# Tuning a minibinder against a TPM domain protein

The target is a TPM domain-containing protein from Myxococcales: MLTKRALVRAIELPTVEAAIARAERRSSGQIRVSLAPLFWGSVRRAAERTFDRLEIGSTRGRNGVLIFVAPARRQFVVLGDRGIDELVGPQLWDEVGVALGVAFAEGRYTQGLTHAIETIGEALARHFPAESGDSVNELDDTVDLRGVFG

The starting design is an 84-residue minibinder: MSDEIRLERYPPEDSGEYAMLLGRDPRTPASLRFLADLSEEDVDEYEREFRERLGEFDDEDIRETLEQVEEMREAVEERKEAEQ

Every structure and binding outcome here is computed, and none has been measured.

The binder's second strand pairs with the target's strand from Arg74 to Gly80, while its first strand lies against the target helix bearing Asp94 and Gly97. Its second and third helices gather around a target loop containing Trp40. Each candidate is built on the current lead and compared with it, beginning with the starting design.

## Leu21 to Lys and Gln68 to Leu

The binder's Leu21 pairs with the backbone of the target's Val78 and rests on Trp93. Gln68, in the third helix, hydrogen-bonds to the target's Ala72 and Arg73. After these mutations, how well does the binder bind?

Prediction: probably far less well, with no reliable bound structure. A charge beside Trp93 or the loss of glutamine's hydrogen bonding could be responsible.

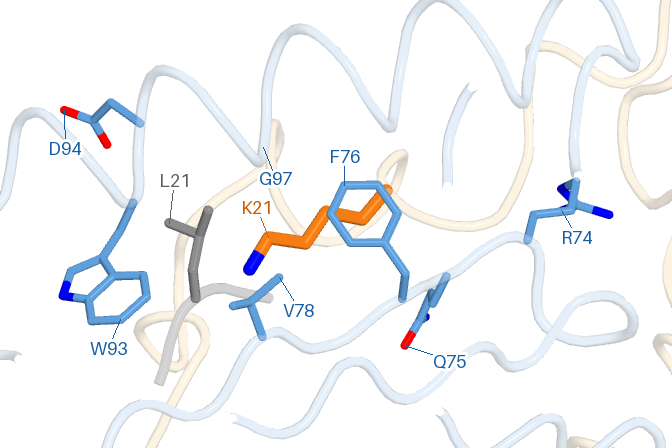
Leu21 to Lys on the earlier pose near Val78 and Trp93, with the old side chain gray, the new one orange and the target blue. Throughout, dashed lines are the polar contacts of just the one model drawn; the text counts only contacts that most of the models share.

## Phe50 to Tyr and Glu64 to Arg

Phe50, in the second helix, leans on the target's Trp40. Glu64, in the third, only grazes the target's Gly41 and Ser42. Does this candidate gain or lose affinity?

Prediction: it loses a great deal, and its placement is uncertain. The added hydroxyl may suit Trp40 poorly, or the arginine may repel the target's Arg73.

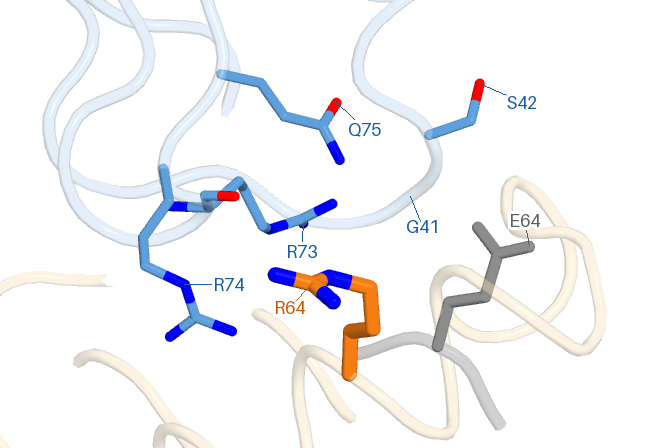
Glu64 to Arg on the earlier pose, near Gly41, Ser42 and Arg73.

## Ser15 to Ala and Asp42 to His

Ser15 sits in a loop without lasting target contact, and Asp42, in the second helix, touches the target's Leu2. What do these mutations do to affinity?

Prediction: they lower it sharply. No dependable complex emerges, and these sparse contacts don't explain why.

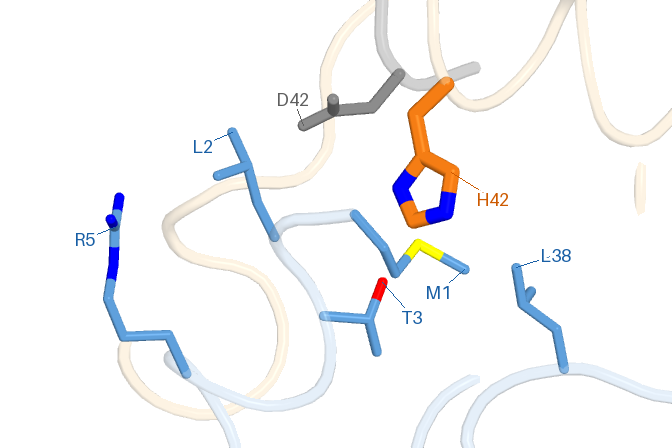
Asp42 to His near the target's Met1, Leu2 and Thr3.

## Leu32 to Ile and Tyr46 to Gln

Leu32, in the first helix, has no steady partner on the target. Tyr46, in the second, nestles among the target's Leu38, Phe39, Trp40 and Phe149 and hydrogen-bonds to the Phe39 backbone. How well does this candidate bind?

Prediction: probably much less well, with no trustworthy pose. Glutamine seems a poor substitute for a ring in this hydrophobic patch, though Ile32 may share the blame.

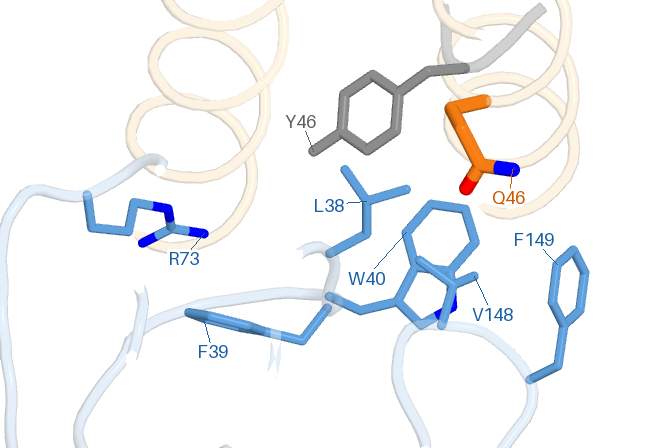
Tyr46 to Gln beside Leu38, Phe39, Trp40 and Phe149.

## Tyr10 to Phe and Tyr46 to Arg

Tyr10, on the first strand, lies against the target's Arg44, while Tyr46 occupies the Trp40 patch. Is affinity gained or lost?

Prediction: much is lost, and the binder finds no clear position. A charge among hydrophobic residues is a plausible cause, but the missing hydroxyl at position 10 could also matter.

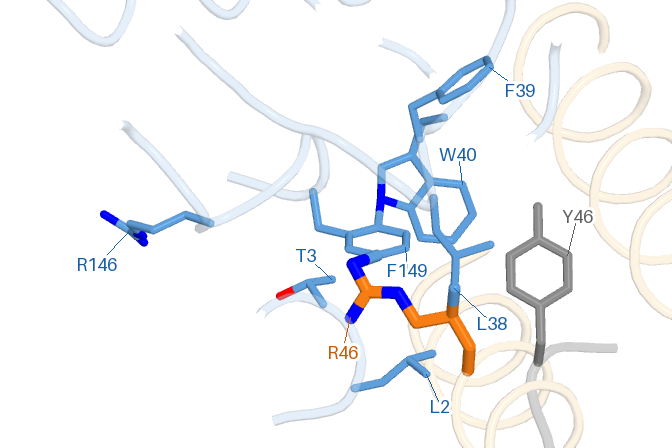
Tyr46 to Arg near Leu38, Phe39, Trp40 and Phe149.

## Leu32 to Gln

This mutation puts a polar amide in place of Leu32, which makes no lasting contact with the target. What happens to affinity?

Prediction: it falls steeply, leaving no reliable bound structure. The contacts offer no explanation.

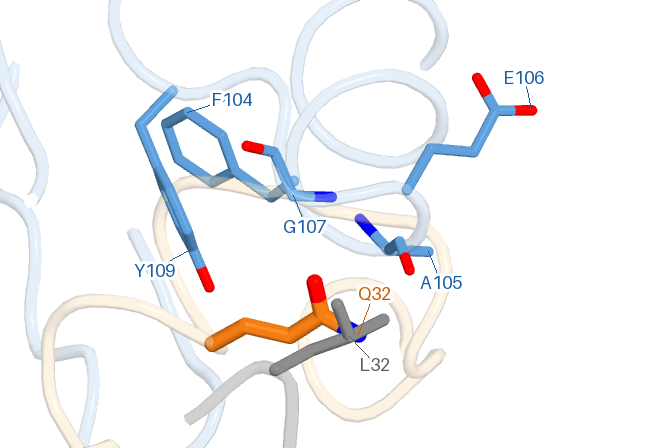
Leu32 to Gln on the earlier pose, with the target's Phe104, Ala105 and Tyr109.

## Tyr46 to Leu

Leucine keeps position 46 hydrophobic but removes the tyrosine that touches the target's Phe39 and Trp40. How well does the binder bind now?

Prediction: probably less well, and the pose is uncertain. Together with the glutamine and arginine candidates, this suggests the patch wants tyrosine's broad ring, its hydrogen bonding, or both.

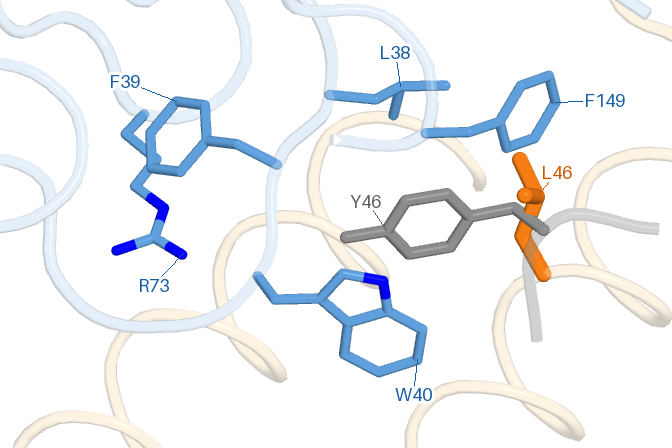
Tyr46 to Leu beside Leu38, Phe39 and Trp40.

## Ile5 to Val and Leu32 to Glu

Ile5, just before the first strand, rests on the target's Gly101. Leu32 still has no steady target partner. Does this pair gain or lose affinity?

Prediction: it gains, and this candidate becomes the current lead. Val5 keeps the Gly101 contact, Glu32 brushes the target's Arg74, and the binder's Asp42 now hydrogen-bonds to the backbone of the target's Met1. Attraction to Arg74 might help in a way that glutamine cannot, but the contact is faint and neither mutation is tested alone.

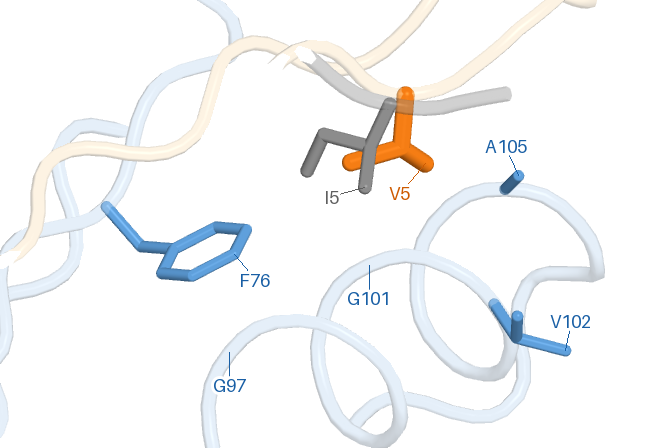
Ile5 to Val near Gly97, Gly101 and Val102.

## Glu64 to Phe

In the current lead, Glu64 touches the target's Ser42, hydrogen-bonds to the Val43 backbone and forms a salt bridge with Arg73. What does phenylalanine do to affinity?

Prediction: it lowers it greatly. The ring lies on Gly41 and Ser42 but cannot replace the polar bonds, which likely accounts for some of the loss. The binder's Phe34 also shifts from the target's Leu7, Ala10 and Pro71 to Thr3, Pro37 and Leu38.

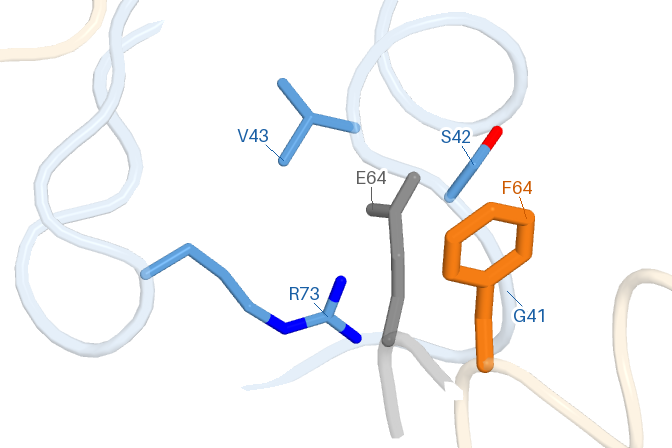
Glu64 to Phe beside Gly41, Ser42, Val43 and Arg73.

## Gly23 to Pro

Gly23, in the second strand, hydrogen-bonds backbone to backbone with the target's Phe76. How well does the proline variant bind?

Prediction: probably less well. Pro23 only skims the target's Arg74, Gly101 and Ala105. The Phe76 bond disappears, as does the one between the binder's Asp25 and Arg74. Proline has no backbone NH and fits strands poorly, so it likely unzips this end of the pairing.

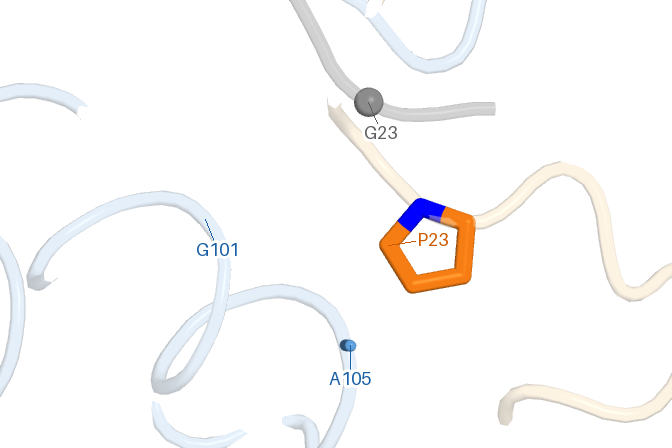
Gly23 to Pro near Gly101 and Ala105, with the old binder laid onto the new pose.

## Ala19 to Glu and Leu38 to Ile

Ala19 pairs with the backbone of the target's Gly80 and sits against Asp85. The binder's Leu38, in a loop, touches the target's Leu2. Is affinity gained or lost?

Prediction: it is lost. Glu19 keeps the backbone bond and reaches Trp93, but brings its negative charge close to Asp85, while Ile38 makes only glancing contact. Repulsion and looser packing could both contribute.

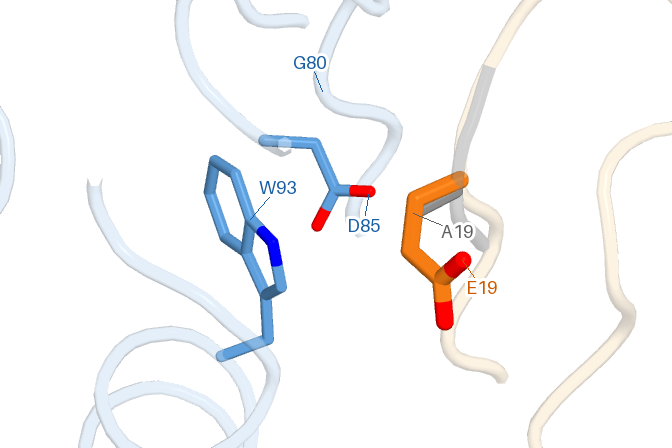
Ala19 to Glu beside Gly80, Asp85 and Trp93.

## Ala19 to Val and Phe50 to Tyr

Both residues grow here: Ala19 beside the target's Gly80 and Asp85, and Phe50 against its Trp40. What is the effect on affinity?

Prediction: a large drop, with no dependable complex. Position 19 may have little spare room, but Tyr50 also appears in an earlier poor candidate, so the cause stays open.

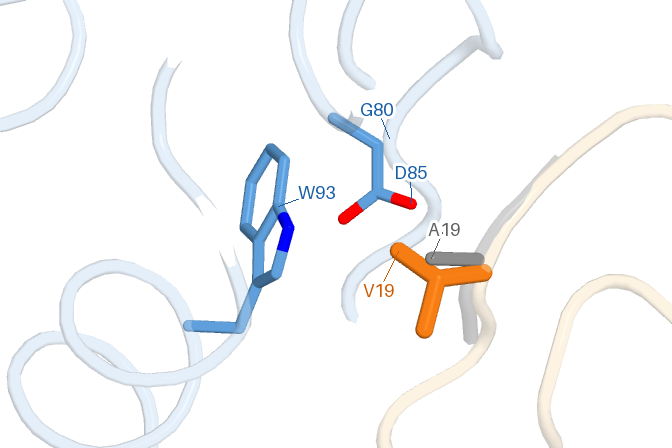
Ala19 to Val near Gly80, Asp85 and Trp93.

## Glu49 to Phe

Glu49, in the second helix, lies against the target's Trp40 and Phe149. With a ring here, how well does the binder bind?

Prediction: probably far less well, and its placement is unclear. Aromatic neighbors evidently don't guarantee a home for another ring, and the contacts leave the loss unexplained.

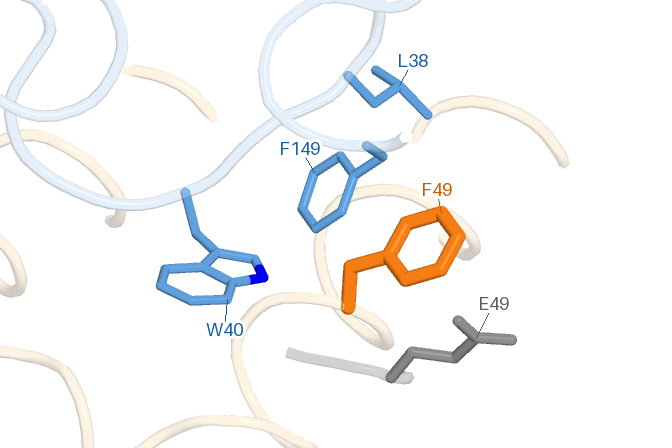
Glu49 to Phe near the target's Leu38, Trp40 and Phe149.

## Phe34 to Tyr and Leu38 to Phe

Phe34, in the first helix, sits among the target's Leu7, Ala10, Ile11, Pro71 and Tyr109. The binder's Leu38 touches the target's Leu2. Does this candidate gain or lose affinity?

Prediction: it loses heavily, with no trustworthy pose. The largely nonpolar pocket may reject a hydroxyl, or Phe38 may be too bulky.

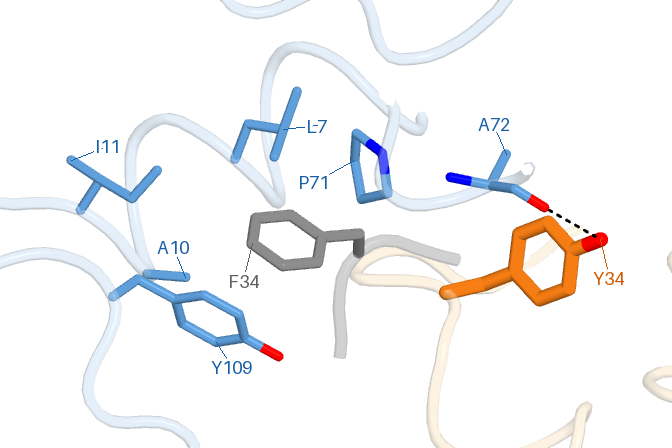
Phe34 to Tyr among Leu7, Ala10, Ile11, Pro71 and Tyr109.

## Phe50 to Trp

Phe50's partner on the target is Trp40. What does a larger ring system do to affinity?

Prediction: it lowers it sharply, leaving the bound structure uncertain. Both candidates with Tyr50 also fare badly, which suggests a space fitted to phenylalanine.

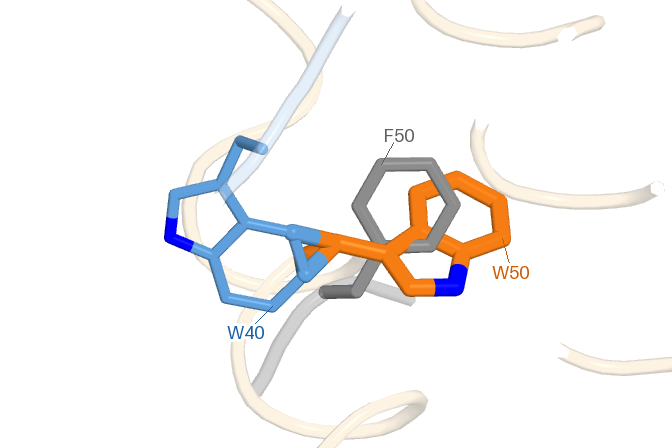
Phe50 to Trp beside the target's Trp40.

## Glu17 to Asp and Glu64 to Leu

Glu17, in a loop, forms a salt bridge with the target's Arg62 and a backbone bond with Arg82. Glu64 bonds to the target's Val43 and Arg73. How well does this candidate bind?

Prediction: probably much less well, with no clear pose. Like arginine and phenylalanine, leucine removes a likely useful negative charge at position 64, though the shorter reach of Asp17 may also hurt.

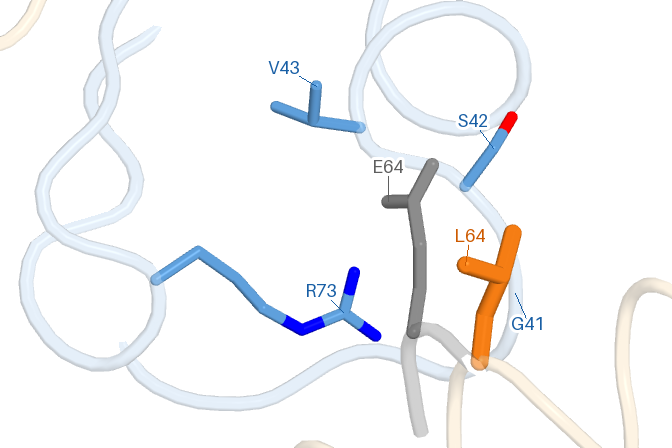
Glu64 to Leu near Ser42, Val43 and Arg73.

## Asp25 to Tyr

Asp25, in the second strand, meets the target through a backbone hydrogen bond to Arg74. Does tyrosine gain or lose affinity?

Prediction: it gains a great deal, making this the current lead. Tyr25 keeps the backbone pairing, settles among the target's Arg74, Gln75, Phe76, Gly101, Phe104 and Ala105, and both touches and hydrogen-bonds to Tyr109. The binder's Val5 also reaches the target's Val102. The ring likely fills a hollow between strand and helix that aspartate leaves empty.

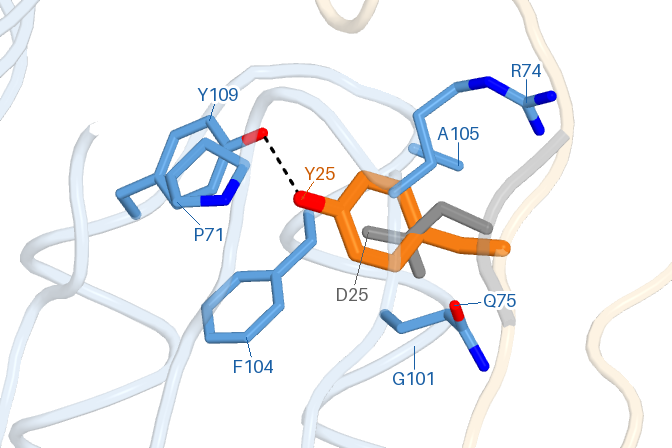
Asp25 to Tyr among Arg74, Gln75, Gly101, Phe104, Ala105 and Tyr109.

## The resulting design

The best design overall carries Ile5 to Val, Leu32 to Glu and Asp25 to Tyr. It is predicted to bind far better than the starting design, with a confidently modelled interface.

Its sequence is: MSDEVRLERYPPEDSGEYAMLLGRYPRTPASERFLADLSEEDVDEYEREFRERLGEFDDEDIRETLEQVEEMREAVEERKEAEQ

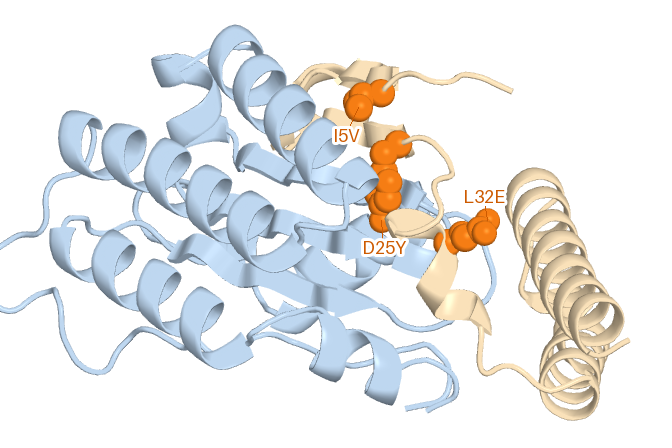
The final complex, with the target pale blue, the binder pale orange and the mutated side chains as orange spheres.

## What this target wants

The predictions favor an unbroken strand pairing, with binder positions 19, 21, 23 and 25 bonded to the target's Gly80, Val78, Phe76 and Arg74. Tyrosine at 25, reaching toward the target's Phe104 and Tyr109, gives the clearest predicted gain, and proline at 23 is best avoided.

Around the target's Trp40, they favor keeping Tyr46, Glu49 and Phe50, with no extra bulk at 49 or 50. Position 64 appears to want an acid facing the target's Arg73, rather than a hydrophobic or positive side chain.

Evidence from paired mutations is less certain, but it favors a small, uncharged Ala19 beside the target's Asp85, a hydrophobic Leu21 on Trp93, Phe34 in the nonpolar pocket by Leu7, and a hydrogen-bonding Gln68 by Arg73. Val5 and Glu32 are favored as a pair, while glutamine at 32 is predicted to weaken binding greatly.